Mutating an antibody Fv against a cation transport ATPase

The target is a cation transport ATPase from Halobacteroides halobius, possibly a single domain of it.

Target sequence: MINSCLGGVKLETANFKVKGITSPQAKSSIESALNKLEGVSQAKFNLKQERQGQVNVKFDKQKTKLKDLKTEVRATGYEVS

Starting heavy and light chains, each numbered sequentially: VH: EVKLVESGGGLVAPGGSLKLSCAASGFTVIFQELSWVRQTPEKRLEWVAYIKGNGDETYYPDTVKGRFTISRDNAKNTLYLQMSSLKSEDTAIYYCIRTRLGNHYWGQGTTLTVSS VL: DVLMTQTPLSLPVSLGDQASISCRSSQTIDIDDDDSDLEWYLQKPGQSPKLLIYRVSNRYSGVPDRFSGSGSGTDFTLKISRVEAEDLGVYYCFQSSKDQGTFGGGTKLEIK

Co-folded model of the target and the binder:
């Protein structure tokens, strides 16, 4: 993970894979769910191949942790290991 | 609207068995982080089962390990707690919980009484 | 297993008072560890518990800013800056680590 600072806040980056993509709204659903979490400053989803994609998230580790990010993506209906 | 509705509680003799159900609506149980927590008559809260969102791994405290089993049925959108070798100490209200910061939700509970 | 000791057991207050509730763990809770957390819950009369605070100090969605959490290591505190009638009930701390978890014994916030 690479740390970065934004307005005195120490940001971290997480990257993780998402499987089971079956909806064209997956990008908007995943990004919206993550951006609602406290401490998430940027969330991007990129479809990569055959029903799989990658999430990249910049976040404040004081407010949210990797486990929480993954749980929120699973809540949109997709598999995350 | 998210709902979790527990059922299956009742009166059971010591050593008996009972299966609790938690019917979910407003979301699908597949991949979800789900738990059972109980509240004793003394108002203590105790976590008793957890099913992880990746690969359906399950976890239990030592007080119930080997006696309780959490599981989910994706087709019925239902979480279960199978309980066996019940003791008077298992008397409690049992809550089904969706453990998630975006939508953290406790059901209303179902009551188990273990009494001779 | 991690033991969570919560004090006081009962906390009588007048509306508008500040309230402070303490939770002490038998082992260090490292919130930088992805597998560890410290949370606070409120159970109002006749209701199931609801999440107030996660990761020691973060308010859950919809929780008023009069609630604040703090602490590190083994000592954690929940403060309510101005108690309102809707804040009455039983407060519980909860630690989680490595997919296990333990609640404190509870603190009943009640009117004098």
């Amino acid at each position: 993970m690479i740390n970065s600072c934004l307005g005195g806040v120490k940001l971290e980056t997480a990257n993780f894979k998402v499987k089971g993509i079956t909806s064209p709204q997956a990008k908007s659903s995943i990004e919206s769910a993550l951006n609602k979490l406290e401490g998430v400053s940027q969330a991007k989803f990129n479809l990569k191949q055959e029903r799989q994609g990658q999430v990249n998230v910049k976040f404040d580790k004081q407010k949210t942790k990797l486990k929480d990010l993954k749980t929120e993506v699973r809540a949109t209906g997709y598999e995350v290991s | 609207e998210v709902k979790l509705v527990e059922s299956g509680g009742g009166l059971v003799a010591p050593g008996g068995s009972l299966k609790l159900s938690c019917a979910a609506s407003g979301f699908t149980v597949i991949f979800q982080e789900l738990s059972w927590v109980r509240q004793t008559p003394e108002k203590r809260l105790e976590w008793v089962a957890y099913i992880k969102g990746n690969g359906d791994e399950t976890y239990y405290p030592d007080t119930v390990k080997g006696r309780f089993t959490i599981s989910r049925d994706n087709a019925k959108n239902t979480l279960y707690l199978q309980m066996s070798s019940l003791k008077s100490e298992d008397t409690a209200i049992y809550y089904c919980i969706r453990t998630r910061l975006g939508n953290h939700y406790w059901g209303q509970g179902t009551t188990l009484t273990v009494s001779s | 297993d991690v033991l969570m000791t919560q004090t006081p057991l009962s906390l009588p207050v007048s509306l508008g008072d500040q309230a402070s509730i303490s939770c002490r763990s038998s082992q260090t809770i490292d919130i930088d560890d992805d597998d560890s957390d410290l949370e606070w819950y409120l159970q109002k009369p006749g209701q199931s518990p609801k999440l107030l605070i996660y990761r020691v100090s973060n308010r859950y969605s919809g929780v008023p800013d009069r609630f604040s959490g703090s602490g590190s290591g083994t000592d954690f505190t929940l403060k309510i800056s101005r108690v309102e009638a809707e804040d009455l009930g039983v407060y519980y701390c909860f630690q989680s680590s490595k997919d296990q978890g333990t609640f404190g014994g509870g603190t009943k916030l009640e009117i004098k």

All structures and binding outcomes here are computational estimates, and none has been measured.

1. What does heavy I30R do to the starting design? It gives a predicted gain. Neither Ile30 nor Arg30, in CDR-H1, holds a steady contact with the target. Hydrogen bonds appear elsewhere, from heavy Glu33 to target Thr71 and from heavy Tyr50 to target Lys67, but nothing at position 30 itself explains the result. This candidate becomes the incumbent.

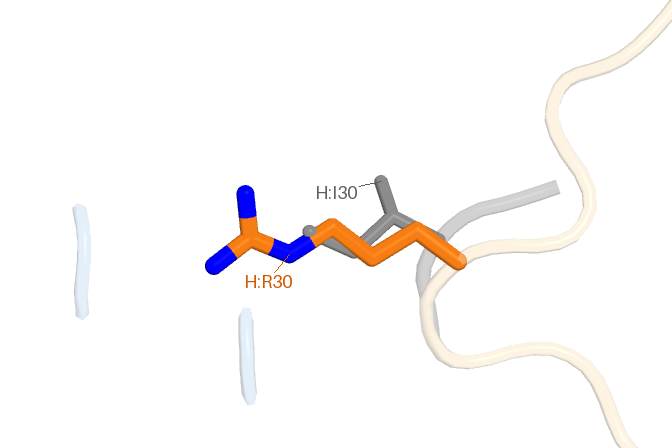
Heavy I30R, with the old side chain in gray and the new one in orange; target residues, blue in these close-ups, are too distant to be drawn here. Throughout, dashed lines are the polar contacts of just the one model drawn; the discussion ignores those that don't recur across predictions.

2. How does heavy G53N compare with the incumbent? It is computed to be strongly unfavorable. Gly53 in CDR-H2 only grazes target Arg74, whereas Asn53 packs against it. Heavy Glu33 meanwhile loses its salt bridge to Arg74 and its hydrogen bond and packing with target Thr71. A backbone hydrogen bond from light Ser36 to target Lys65 appears, but the added side chain probably crowds a more valuable charge pair. Gly53 stays.

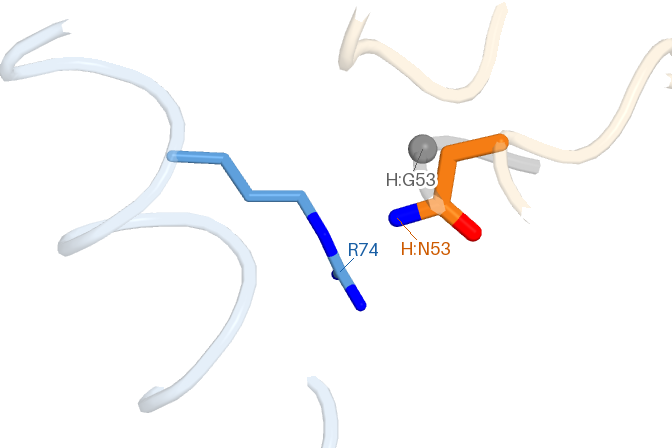
Heavy G53N beside target Arg74.

3. What follows from light N58V? The result is a predicted gain. Asn58 in CDR-L2 hydrogen-bonds to the backbone of target Gln62 and packs on Lys63. Val58 gives up that bond but rests against both Glu38 and Lys63 of the target. Charged side chains have nonpolar stems, which may suit a compact hydrophobic neighbor. In addition, heavy Asn54 now packs on target Arg74, and heavy Leu101 makes a backbone hydrogen bond to target Glu72. Val58 joins Arg30 in the incumbent.

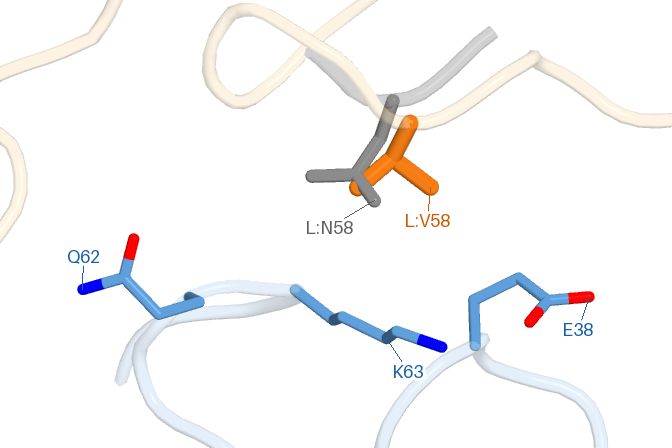
Light N58V with target Glu38, Gln62 and Lys63.

4. What happens with heavy L101W? A large loss is predicted. Leu101 in CDR-H3 packs on target Asp68 and bonds through its backbone to Glu72, both in a helix. With tryptophan, the complex cannot be modelled reliably, so there are no new contacts to read. The bulky, rigid indole may be too large for the space that leucine fills. The incumbent keeps Leu101.

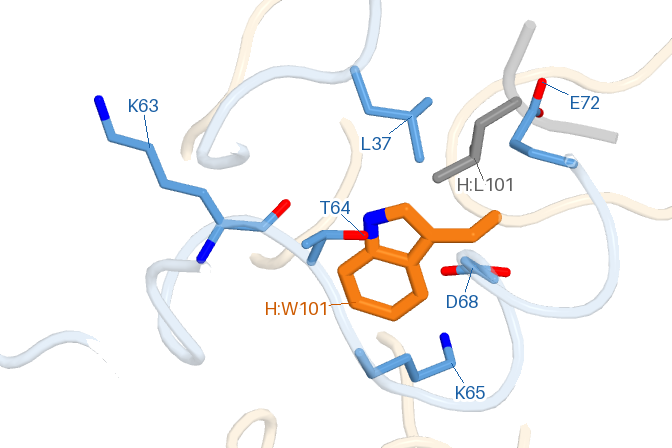
Heavy L101W laid onto the earlier design's pose, with target Leu37, Lys63, Thr64, Lys65, Asp68 and Glu72.

5. How does heavy L101W + light D32E + light D34N fare? The combination is computed to be highly unfavorable. In the incumbent's CDR-L1, Asp32 hydrogen-bonds to target Gln62 and, through its backbone, to Lys61, while Asp34 forms a salt bridge with Lys61. The mutations lengthen the first acid and neutralize the second, and no dependable pose emerges. Since heavy L101W alone has the same effect, this says little about either light mutation. None is kept.

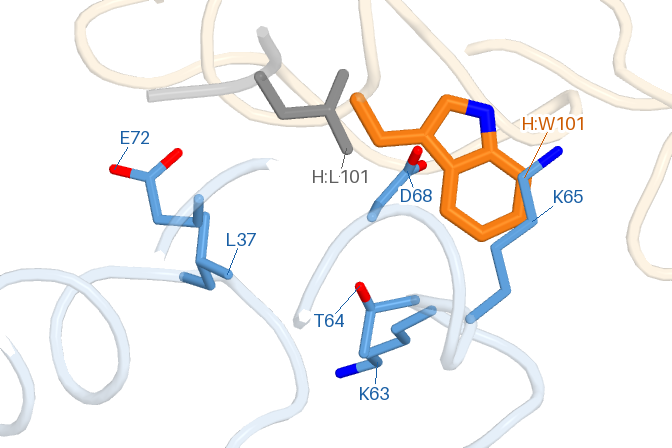
Heavy L101W among target Leu37, Lys63, Thr64, Lys65, Asp68 and Glu72.

6. What is the effect of heavy R100Y? It brings a large predicted loss. Arg100 in CDR-H3 lies along target Thr71, Glu72 and Ala75 and forms a salt bridge with Glu72. Tyr100 still packs on Thr71 and Ala75 but no longer engages the glutamate. Heavy Tyr50, heavy Asn54 and light Asp32 also lose contacts, with target Lys67, Ser81 and Lys61 respectively. A neutral ring appears to be a poor substitute for a flexible, positive side chain here, and Arg100 remains.

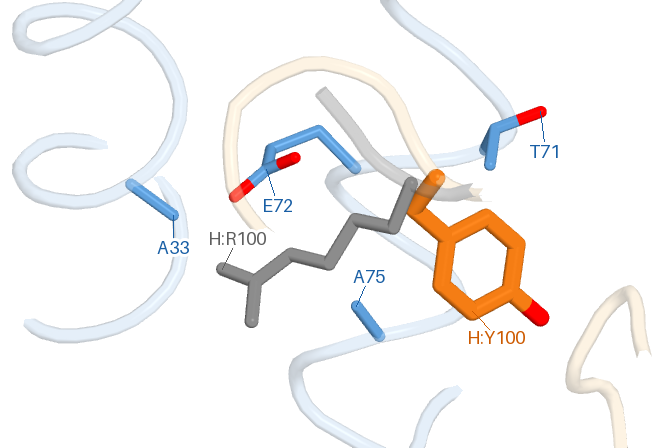
Heavy R100Y with target Ala33, Thr71, Glu72 and Ala75.

7. Where does heavy F31L + light D34I + light Y54W leave the design? It ends in a large predicted loss. Heavy Phe31 covers target Arg74, Gly77, Tyr78 and Glu79, light Asp34 pairs with target Lys61, and light Tyr54, a framework residue, just brushes target Glu38 and Lys63. The candidate cannot be placed on the target with confidence. Isoleucine cannot form the salt bridge and tryptophan adds bulk, but the effects of the mutations cannot be separated. The incumbent stands.

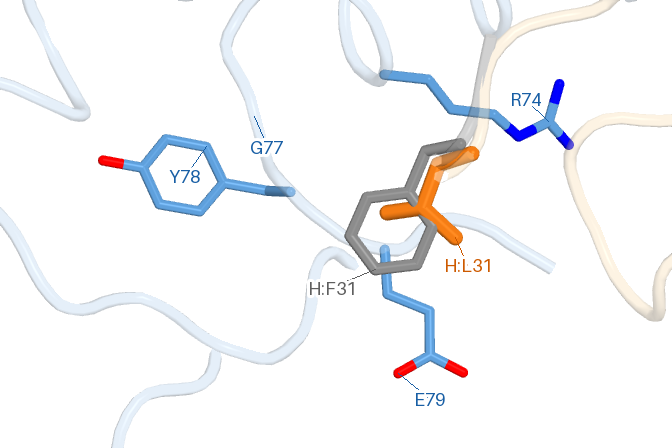
Heavy F31L laid onto the earlier design's pose, with target Arg74, Gly77, Tyr78 and Glu79.

8. What comes of light D99T? This mutation is computed to be very unfavorable. Asp99 in CDR-L3 forms a salt bridge with target Lys67. Threonine is polar but uncharged, and with it the binding arrangement becomes uncertain. As this is the only mutation, the result suggests that the charge pair helps anchor the antibody. Asp99 is retained.

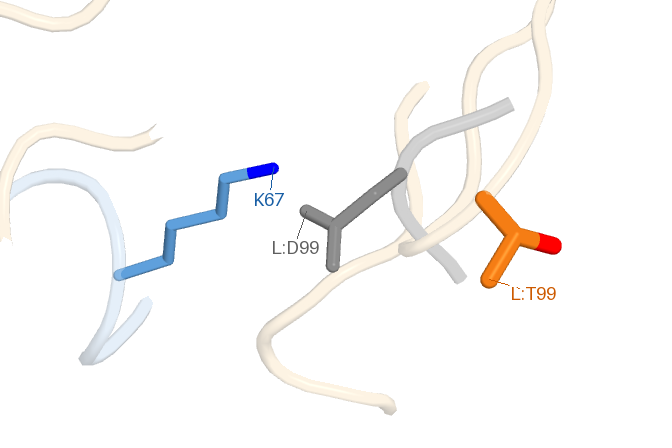
Light D99T laid onto the earlier design's pose, beside target Lys67.

9. How does light D34Q perform? Predicted binding is essentially unchanged. The salt bridge from Asp34 to target Lys61 disappears, and Gln34 instead packs on Lys65 and hydrogen-bonds to the backbone of Leu66. Light Asp32 and Asp37 also gain packing, on target Lys61 and Lys65 respectively. These contacts seem to offset the lost charge, so this salt bridge looks replaceable. With no clear gain, the incumbent keeps Asp34.

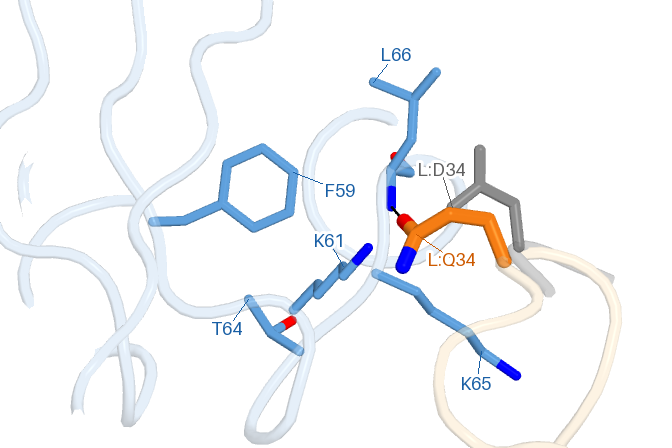
Light D34Q with target Phe59, Lys61, Thr64, Lys65 and Leu66.

10. What do the heavy mutations F31N + E33D + R100L do together? They produce a predicted loss. Asn31 touches only target Arg74, leaving the Gly77 to Glu79 stretch that Phe31 covers. The shorter Asp33 lacks Glu33's salt bridge to target Arg74 and hardly reaches Thr71. Leu100 preserves Arg100's packing on the target helix but cannot pair with Glu72. Other contacts shift both ways: light Asp35 gains a salt bridge to target Lys67, for example, while heavy Tyr50 loses its hydrogen bond there. Any of the mutations could contribute, and none is carried forward.

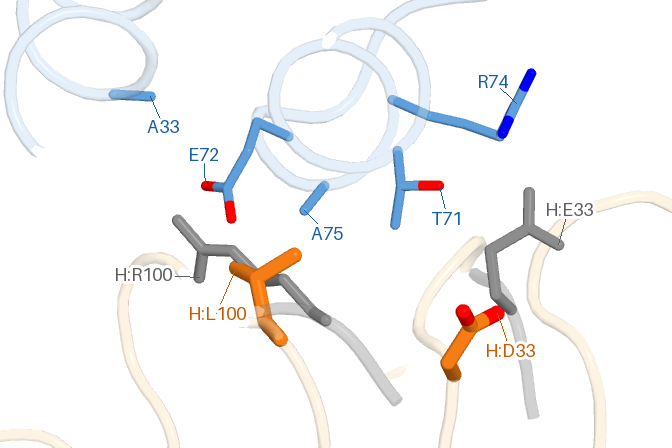
Heavy R100L and E33D with target Ala33, Thr71, Glu72, Arg74 and Ala75.

11. What results from heavy R100T + light Y54Q + light V58W? A large loss is predicted, and no trustworthy pose is found. Threonine lacks the charge with which heavy Arg100 engages target Glu72. Beside target Glu38 and Lys63, light Tyr54 loses its ring and the small light Val58 becomes a bulky tryptophan. Both lost charge and crowding are plausible causes, though neither is isolated. The incumbent is unchanged.

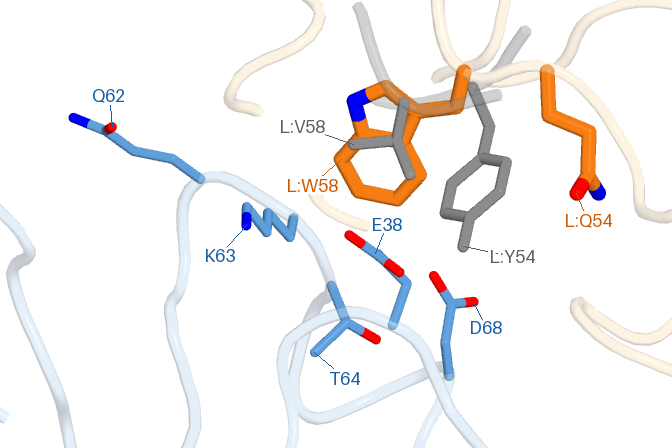
Light V58W and Y54Q with target Glu38, Gln62, Lys63, Thr64 and Asp68.

12. How does heavy F31T + light D32Y + light R55D turn out? It is computed to be strongly unfavorable. Light Arg55 in CDR-L2 sits near the like charge of target Lys65, so an acid might seem a better match. Yet the long arginine also hydrogen-bonds to the backbone of target Lys61 and packs along Lys63, Thr64 and Lys65, which a short aspartate is unlikely to reproduce. The other mutations remove heavy Phe31's broad ring and the light Asp32 carboxylate near target Gln62. Without a reliable model of the complex, the cause stays open. All are discarded.

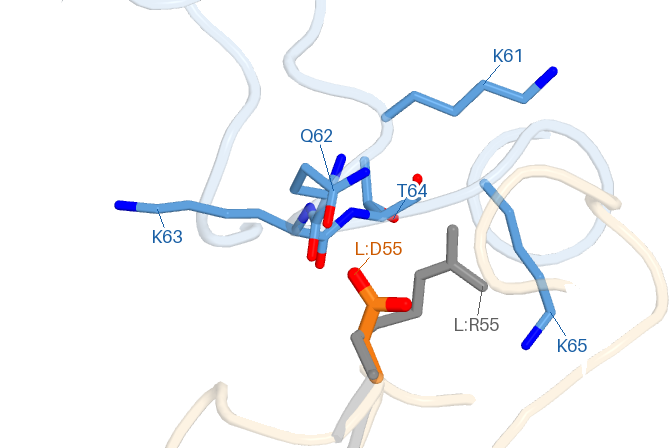
Light R55D laid onto the earlier design's pose, with target Lys61, Gln62, Lys63, Thr64 and Lys65.

13. What about the heavy mutations F31L + E57S + G102N? Together they give a predicted gain. Leu31 covers the same target patch as Phe31, so an aromatic ring seems unnecessary. Position 57 in CDR-H2 makes no steady contact before or after. In CDR-H3, Asn102 keeps Gly102's backbone hydrogen bond to target Glu72, adds hydrogen bonds to Glu72 and the Ala33 backbone, and packs on Lys36 and Glu72. Heavy Arg30 now forms a salt bridge with target Glu79 and bonds to the Gly77 backbone. Heavy Leu101 gains packing on target Leu37 but loses its backbone bond to Glu72. Asn102's amide, able to both donate and accept hydrogen bonds, is a plausible contributor, but it is not tested alone. The whole set enters the incumbent.

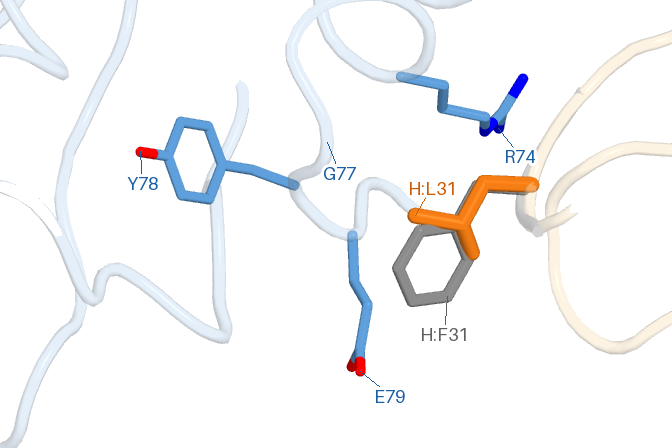
Heavy F31L against target Arg74, Gly77, Tyr78 and Glu79.

14. What difference does heavy N103S make? The computed outcome is about neutral. Neither Asn103 nor Ser103 in CDR-H3 has a lasting contact with the target, which fits that result. Elsewhere, heavy Gln32 gains packing on target Ala75, and light Asp34 trades its salt bridge with target Lys61 for a hydrogen bond to the Leu66 backbone. Asn103 stays.

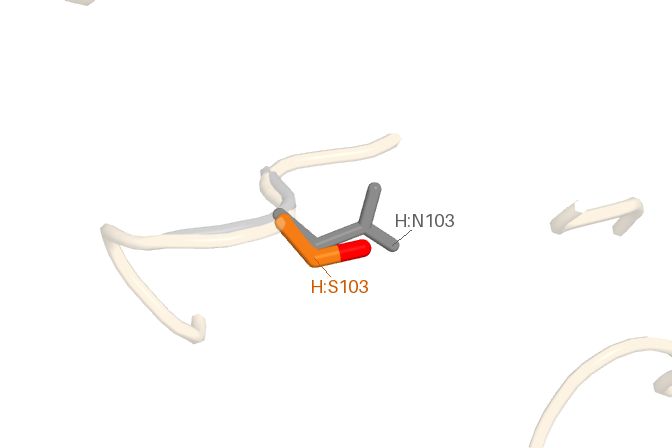
Heavy N103S, with no target residue near enough to be drawn.

15. And how does heavy R98K fare? It causes a large predicted loss, despite conserving the charge. Arg98, at the base of CDR-H3, makes only glancing contact with target Ala75, and Lys98 makes no steady contact. That hardly explains the result. However, heavy Leu101 loses its packing on target Leu37 and heavy Asn102 its packing on target Lys36, so the arginine may support the loop's shape. Arg98 is kept.

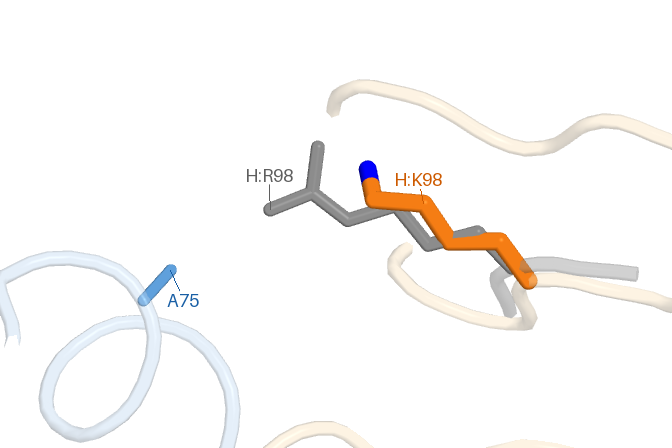
Heavy R98K near target Ala75.

The best design is candidate 13, which carries heavy I30R + F31L + E57S + G102N and light N58V. It shows a large predicted gain over the start, with a confidently modelled interface.

Final sequences: VH: EVKLVESGGGLVAPGGSLKLSCAASGFTVRLQELSWVRQTPEKRLEWVAYIKGNGDSTYYPDTVKGRFTISRDNAKNTLYLQMSSLKSEDTAIYYCIRTRLNNHYWGQGTTLTVSS VL: DVLMTQTPLSLPVSLGDQASISCRSSQTIDIDDDDSDLEWYLQKPGQSPKLLIYRVSVRYSGVPDRFSGSGSGTDFTLKISRVEAEDLGVYYCFQSSKDQGTFGGGTKLEIK

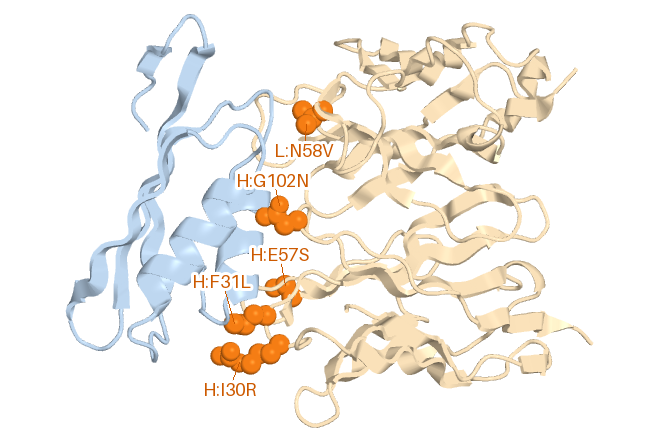
The final complex, with the target in pale blue, the binder in pale orange and the side chains that differ from the start as orange spheres.

On the target's helical face, the predictions favor charge pairs: heavy Arg100 with target Glu72, heavy Glu33 with target Arg74, and light Asp99 with target Lys67. Around these they favor moderately sized side chains, with heavy Leu101 against target Leu37 and Asp68 and, less certainly, the amide of heavy Asn102 between target Ala33 and Glu72. The target patch formed by Arg74 and Gly77 to Glu79 accepts leucine or phenylalanine at heavy 31, with heavy Arg30 alongside. The target's lysine-rich loop, Lys61 to Lys65, is met by light Asp32, the long light Arg55 and the compact light Val58, while light 34 accepts aspartate or glutamine.

The predictions argue against tryptophan at heavy 101, added bulk at heavy 53, and removing the charge at heavy 100 or light 99. They also favor keeping heavy Arg98, where even lysine is computed to be costly although the position has little direct contact with the target.